Substitutions in an antibody Fv designed against a Rieske 2Fe-2S domain-containing protein

Target, from Betaproteobacteria: MPWKKVCSLNDLEKDQIAEFDVQGVLVAVVRGENQPVVIPPMCPHLEEPLCEGVCDGRTLTCHKHLWQWDLETGNPMGLAQKPLKRYDSKVEGDTLFALIDQEILYDYE

Starting Fv: VH: EVQLVESGGGLIQPGGSLRLSCAASGLTFSISRLSWVRQAPGKGLEWVSVITYRGNAYYADSVKGRFTISRDNSKNTLYLQMNSLRAEDTAVYYCARINLAIDSWGQGTLVTVSS VL: DIQMTQSPSSLSASVGDRVTITCQASQDIDFYLNWYQQKPGKAPKLLIYDASKLHTGVPSRFSGSGSGTDFTFTISSLQPEDIATYYCQQSYDEKLTFGQGTRLEIK

Predicted structure:
Amino acid sequence: MPWKKVCSLNDLEKDQIAEFDVQGVLVAVVRGENQPVVIPPMCPHLEEPLCEGVCDGRTLTCHKHLWQWDLETGNPMGLAQKPLKRYDSKVEGDTLFALIDQEILYDYE
Amino acid sequence: EVQLVESGGGLIQPGGSLRLSCAASGLTFSISRLSWVRQAPGKGLEWVSVITYRGNAYYADSVKGRFTISRDNSKNTLYLQMNSLRAEDTAVYYCARINLAIDSWGQGTLVTVSS
Amino acid sequence: DIQMTQSPSSLSASVGDRVTITCQASQDIDFYLNWYQQKPGKAPKLLIYDASKLHTGVPSRFSGSGSGTDFTFTISSLQPEDIATYYCQQSYDEKLTFGQGTRLEIK
């Protein structure tokens, strides 16, 4: 499976939530205290951009309804009722790659 | 389901101007990468232009300087402003959504450039 | 600019035949190569992306392979509804150039 380049690690600061367009698929990258995590750009709850949220090293918080997730596992915390989906990722040198076989989407009711 | 509906095609004289519109639904428009692709009668597909979610635009050499792609996220609409039209611009113009590849196409709108 | 050259420009085959179309890029485009089907009077449809990945809902008789500069599209057992023109298209850079197309007809 081909790994697609997402960004340079030099383009990310600690706890930054940044967006990158990979062949028309937008992803968010969250740099916490561990390896960067590549996620869909919108909140699992509602179509709200996660890049407007906050990361505190381990926990991602959506700005709208304050749903939270553990970045390393995707497990919901606090009020969150859906897990955070993630793209598989790896770092080679200074470059972050992700497996993007298709766009990861949430179902909104 | 993603739906793309083009409009604004028609008959125009060489040197004229025309603006195409593409109404999009079934997608999150503000983060989508969008493109125009054209096909002259009896000919193959020719990529024309693309615009990223940030608004960065790229053009085929054959249209650069004459065509302008733009987007209005408040209206979920993609535009193609075509100036200084030539007979060679006669084609069906398709609106396209890029999601790893062009995974959604409109039905096209015909532009005819003729005296 | 990246040029895409398809072979053959047209092809005639019988139902049940294995059909192969090739696409050559003017430079290394890694795996960033897509295949489309266009039936007369209709908009194109995506068949294959990233050289070999089948788009959702596309029959398994369609396949793609290759990387770098040389790519192959295959229909394992041609069906009557496969009458169409087939296009390759690179997505390595922003300029998304297409091949010239291959018109496929049934004998």

The site comprises a strand surface (K4, E19, D21, V22, V25, L26) and loop residues including P2, Q23, G24, P41, M42, E47 and I100 to E103. Heavy- and light-chain residues carry the prefixes H: and L:, target residues carry none, and numbering is sequential along each chain. All structures and binding effects are computed, not measured, and may be mistaken. Each mutant is made from and compared with the baseline, the best design up to that point.

1. Taken together, H:I31->L + L:F31->Y appear in the model to disfavor binding. In CDR-H1, leucine lies against L26 and M42 as isoleucine does. In CDR-L1, tyrosine keeps the phenylalanine's contact with P2 and adds a hydrogen bond to the W3 backbone, but no longer rests on K4. Either substitution could be responsible, and neither is kept.

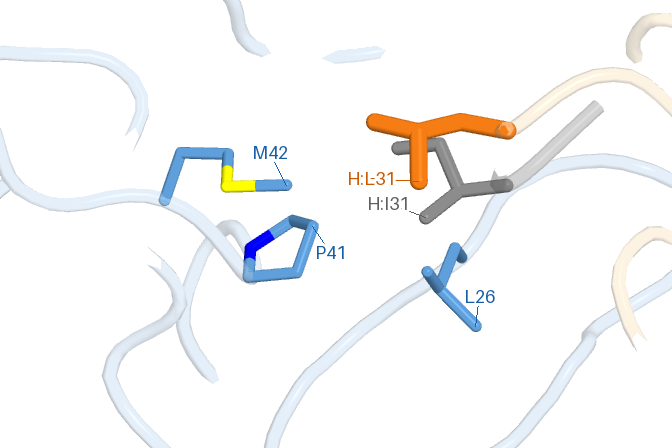
H:I31->L beside L26, P41 and M42, with the old side chain in gray, the new one in orange and target residues in blue. The close-ups each come from a single predicted structure, whose polar contacts are dashed; the text goes by what most predictions agree on, which may be fewer bonds.

2. Following L:F31->L, the Fv is predicted to bind more weakly. The phenyl ring covers P2 and K4, whereas leucine makes no lasting contact with the target. A broad, flat side chain probably reaches this surface better than a shorter, branched one. L:F31 stays.

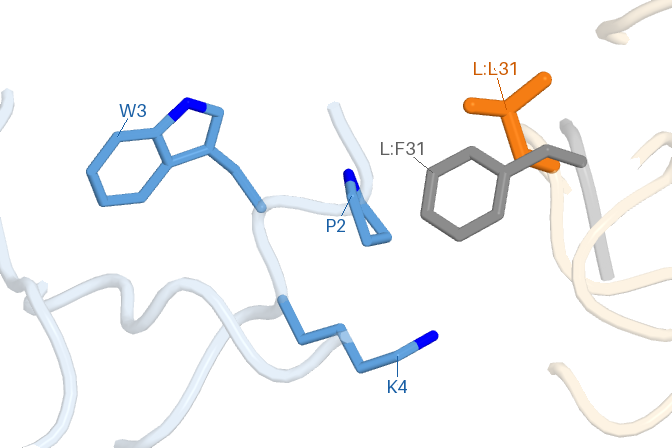
L:F31->L with P2, W3 and K4.

3. The expectation for L:Y92->E is that it strengthens binding. Neither tyrosine nor glutamate at this CDR-L3 position touches the target consistently, so the contacts do not explain the gain. The mutant becomes the baseline.

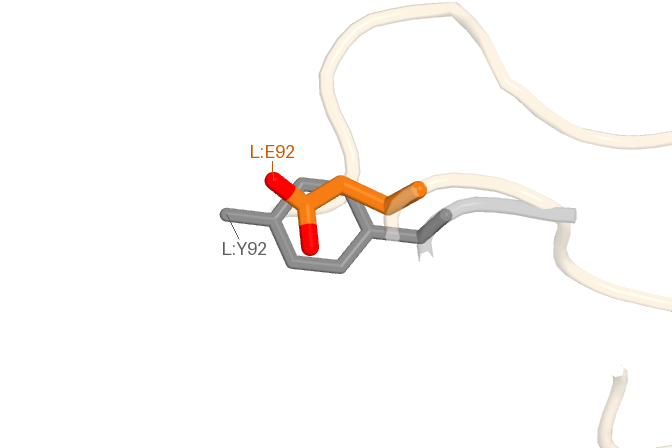
L:Y92->E, with no target residue near enough to be drawn.

4. The H:N99->P + L:K53->S mutant is expected to bind less tightly than the baseline. In CDR-H3, proline gives up the asparagine's hydrogen bond to E103 and only grazes that residue and Q23 to V25. In CDR-L2, serine loses the lysine's salt bridge with D101. Elsewhere, H:R97 forms a salt bridge with E103, H:T28 settles against E47, and H:L100 shifts from Q102 to I100. These gains seem not to offset the losses, and the pair is dropped.

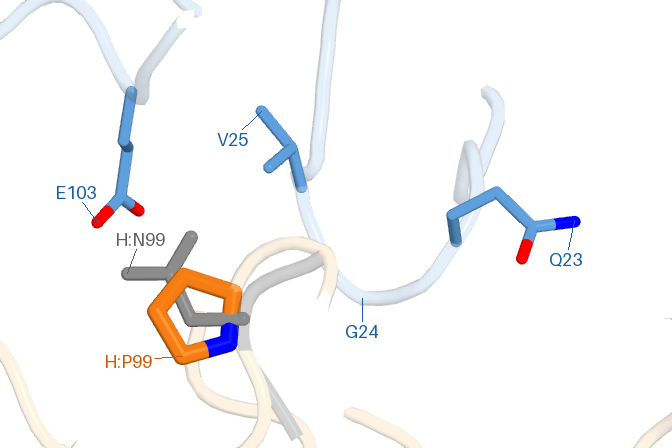
H:N99->P with Q23, G24, V25 and E103.

5. The prediction for H:N99->T places it far below the baseline. Threonine leans on E103 without hydrogen bonding to it, and H:L100 loses Q102, although H:Y53 gains contact with E19. The acidic E103 may be left without a polar partner, since the H:R97 salt bridge seen in mutant 4 does not appear here. The substitution is rejected.

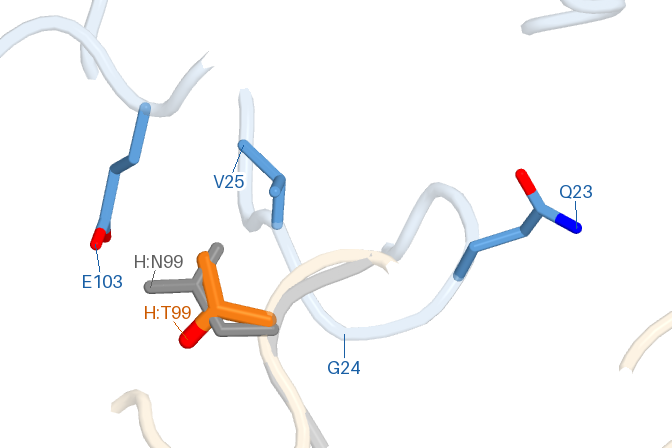
H:N99->T with Q23, G24, V25 and E103.

6. Taken on its own, L:Y32->N appears binding-neutral in the model. In the baseline, this CDR-L1 tyrosine lies against K4 and Q23. Asparagine trades that packing for a hydrogen bond to Q23, while H:L100 moves from Q102 to I100. A polar contact can apparently stand in for the ring, but with no clear gain the baseline is unchanged.

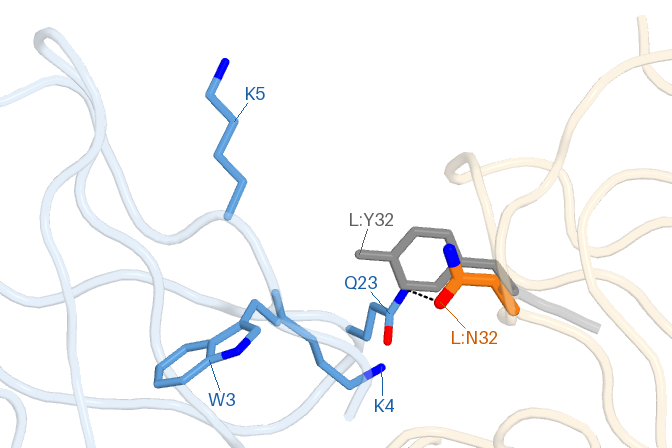
L:Y32->N with W3, K4, K5 and Q23.

7. Following H:R33->I, predicted binding is much weaker. The CDR-H1 arginine forms a salt bridge with D21 and rests on G24, whereas with isoleucine the Fv has no reliable placement on the target. A short hydrophobic side chain presumably lacks the reach and hydrogen-bond donors that suit this polar stretch. H:R33 is retained.

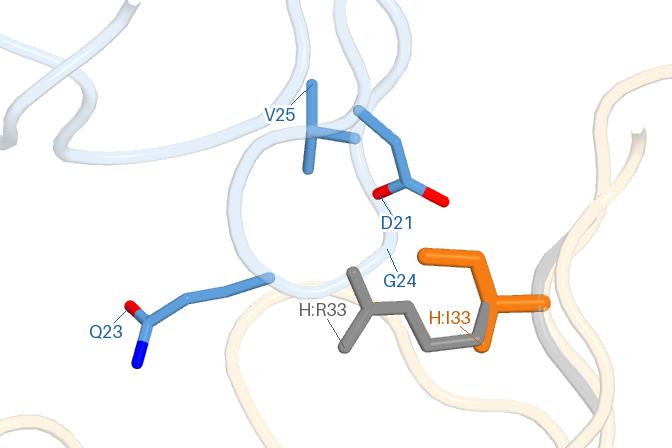
H:R33->I overlaid on the baseline pose, with D21, Q23, G24 and V25.

8. The model suggests that L:Y32->D leaves binding about unchanged. Aspartate replaces the ring's packing with a salt bridge to K4 and a hydrogen bond to Q23, but L:F31 loses its contact with K4 and H:L100 its contact with Q102. The acid complements the lysine, yet gains and losses seem to cancel. Tyrosine stays.

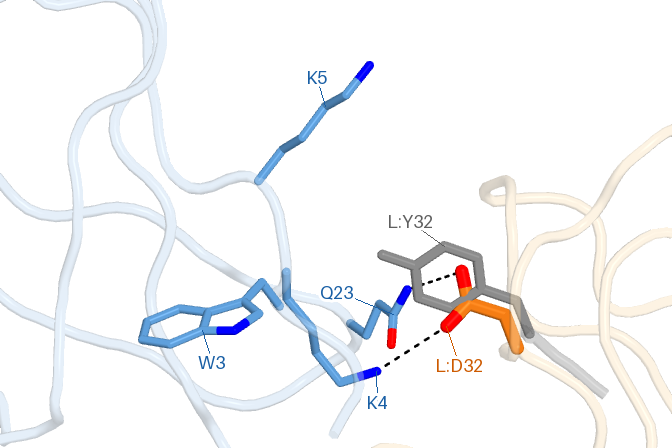
L:Y32->D with W3, K4, K5 and Q23.

9. The H:T52->Y + H:N99->P mutant is expected to bind more tightly than the baseline. In CDR-H2, tyrosine lies against D21, which threonine hardly reaches. Proline again gives up the hydrogen bond to E103. CDR-H1 engages more of the target, with H:T28 against M42 and E47 and H:I31 against P41. Meanwhile, H:R33 loses its salt bridge with D21, H:L100 leaves Q102, and L:S91 loses a backbone hydrogen bond to Q23. Broader packing may outweigh these losses, but neither substitution is tested alone, so the credit belongs to the pair. Both are carried forward.

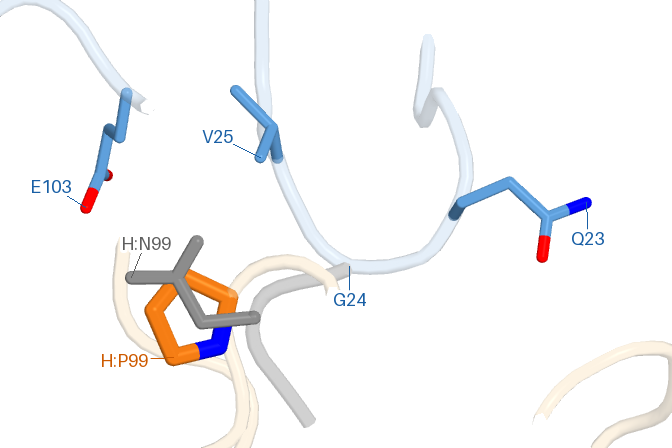
H:N99->P with Q23, G24, V25 and E103.

10. Modelling of L:D50->A puts it far below the baseline. The CDR-L2 aspartate forms a salt bridge with K4, and the alanine mutant adopts no dependable binding pose. A methyl group cannot balance the lysine's charge, and the result suggests that this ion pair anchors the light chain. L:D50 is retained.

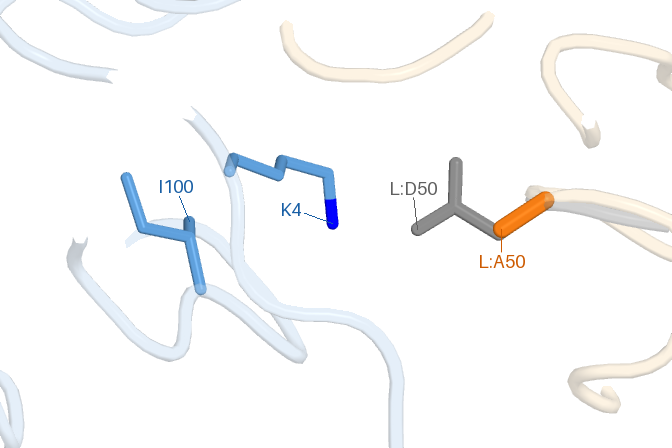
L:D50->A overlaid on the baseline pose, with K4 and I100.

11. Taken together, L:F31->V + L:K53->E are predicted to disfavor binding. Valine, like leucine in mutant 2, loses P2 and K4. Glutamate loses both the packing and the salt bridge that lysine makes with D101, and brings a like charge near that acid. Both changes plausibly contribute, and neither is kept.

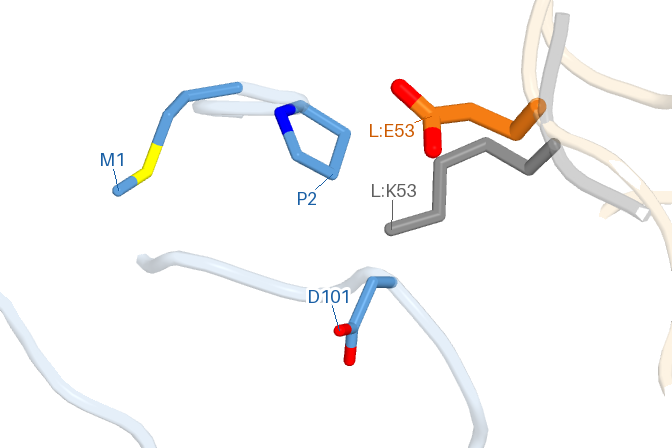
L:K53->E with M1, P2 and D101.

12. Following H:R97->N, the Fv is predicted to bind far more weakly. In the baseline, this CDR-H3 arginine forms a salt bridge with E103, while the asparagine mutant yields no trustworthy pose. With proline at H:99 unable to donate a hydrogen bond, E103 probably depends on the arginine, and a short, neutral amide is a poor replacement. H:R97 stays.

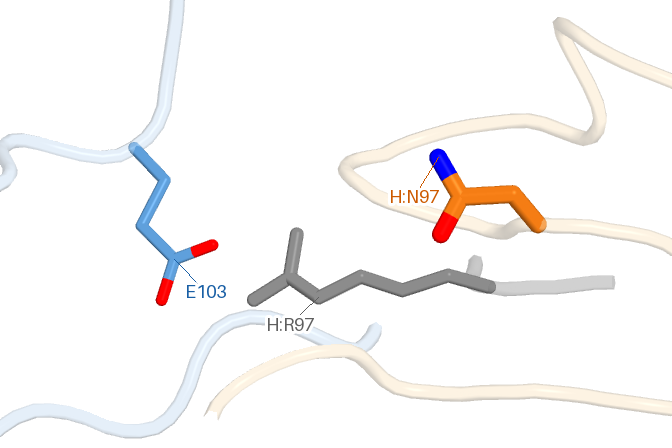
H:R97->N with E103.

13. The likely effect of H:I31->T + H:Y53->F, as computed, is to weaken binding. Threonine keeps the isoleucine's contacts with L26, P41 and M42, though it is smaller and more polar. In CDR-H2, phenylalanine sits against D21, G24 and L26 but lacks the tyrosine's hydrogen bonds to D21 and to the backbone of G24, V25 and L26. H:L100 also loses its packing and backbone hydrogen bond with Q23. The missing hydroxyl is a plausible cause, but it is not tested separately. The pair is discarded.

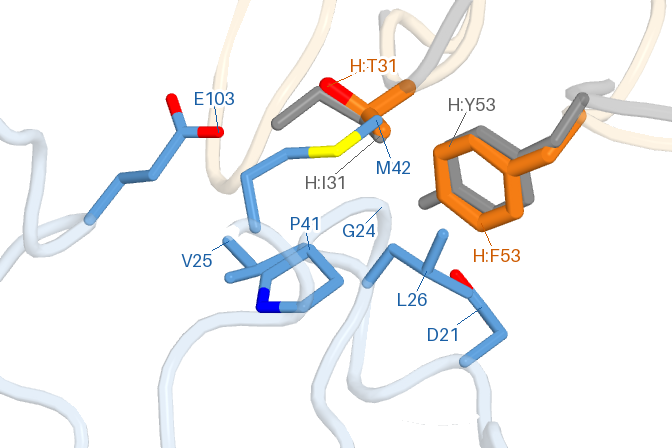
H:I31->T + H:Y53->F with D21, G24, V25, L26, P41, M42 and E103.

14. The L:S91->N mutant is expected to bind more tightly than the baseline. The CDR-L3 serine now only brushes Q23, whereas asparagine lies against it and hydrogen bonds to its backbone. The longer polar side chain appears to bridge a gap that serine leaves open. This mutant becomes the baseline.

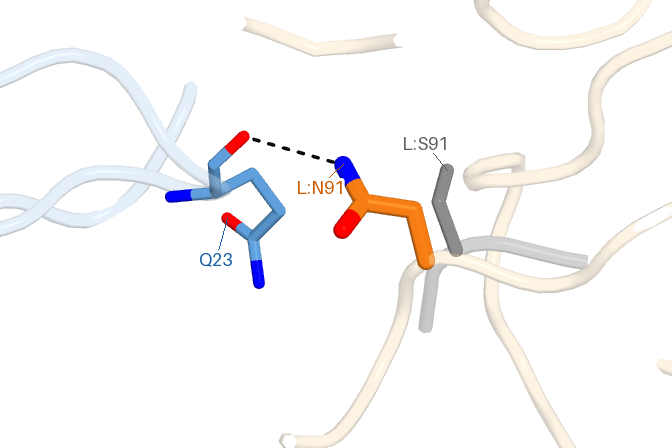
L:S91->N with Q23.

15. The prediction for L:Y32->R + L:N91->S falls far below the baseline. Tyrosine contacts K4 and Q23 and asparagine holds Q23, but the double mutant has no credible pose. Because mutant 9 has serine at L:91 and keeps its interface, the arginine is the probable cause of the collapse. Its positive charge may repel K4, where neutral and acidic residues are tolerated. Neither substitution is kept.

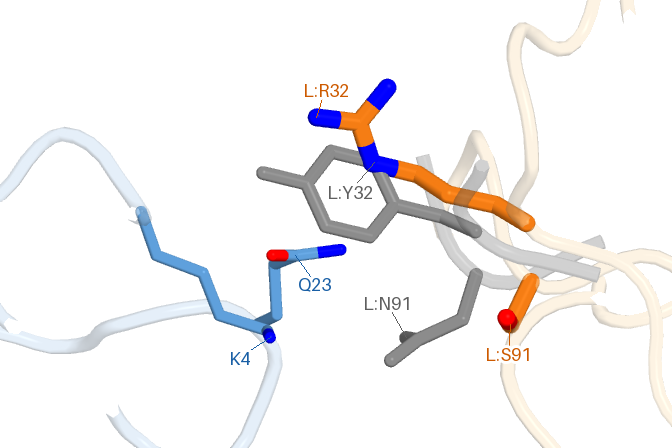
L:Y32->R + L:N91->S with K4 and Q23.

The best design is mutant 14, which carries H:T52->Y + H:N99->P + L:S91->N + L:Y92->E. It is predicted to bind far better than the starting Fv, and its interface is modelled with confidence.

Final Fv: VH: EVQLVESGGGLIQPGGSLRLSCAASGLTFSISRLSWVRQAPGKGLEWVSVIYYRGNAYYADSVKGRFTISRDNSKNTLYLQMNSLRAEDTAVYYCARIPLAIDSWGQGTLVTVSS VL: DIQMTQSPSSLSASVGDRVTITCQASQDIDFYLNWYQQKPGKAPKLLIYDASKLHTGVPSRFSGSGSGTDFTFTISSLQPEDIATYYCQQNEDEKLTFGQGTRLEIK

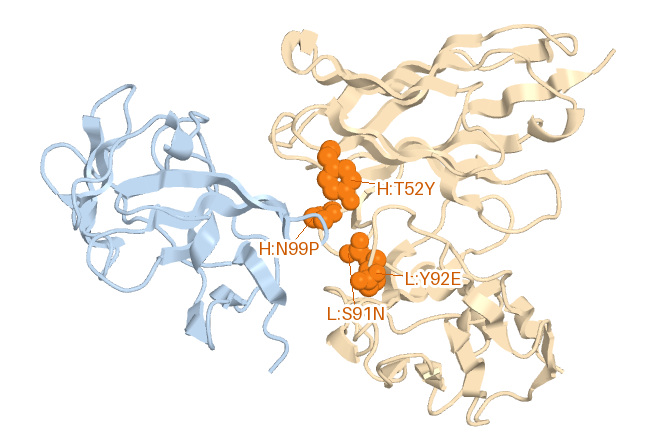
The final complex, with the target in pale blue, the Fv in pale orange and side chains that differ from the start as orange spheres.

The predictions favor a binder that meets this target's charges with opposite ones, above all an acid at L:50 for K4 and an arginine at H:97 for E103. Lysine at L:53 for D101 also seems useful, though it is changed only in double mutants, and H:R54 pairs with E19 in the final model. Arginine is strongly favored at H:33, where it ends up hydrogen bonding to the Q23 backbone and resting on G24, so its value may extend beyond pairing with D21.

The stretch from D21 to L26 appears to want close packing combined with hydrogen bonds, supplied by H:Y53, H:L100 and L:N91, and by H:Y52 introduced together with H:P99. The models also favor phenylalanine at L:31 over P2 and K4, and retain isoleucine at H:31 against L26, P41 and M42. Glutamate is preferred to tyrosine at L:92, although its only final contact is a backbone hydrogen bond to Q23. L:32 accepts tyrosine, asparagine or aspartate. The predictions argue against a positive charge there, aliphatic residues at L:31, threonine at H:99, and the loss of the charged side chains at H:33, H:97 and L:50.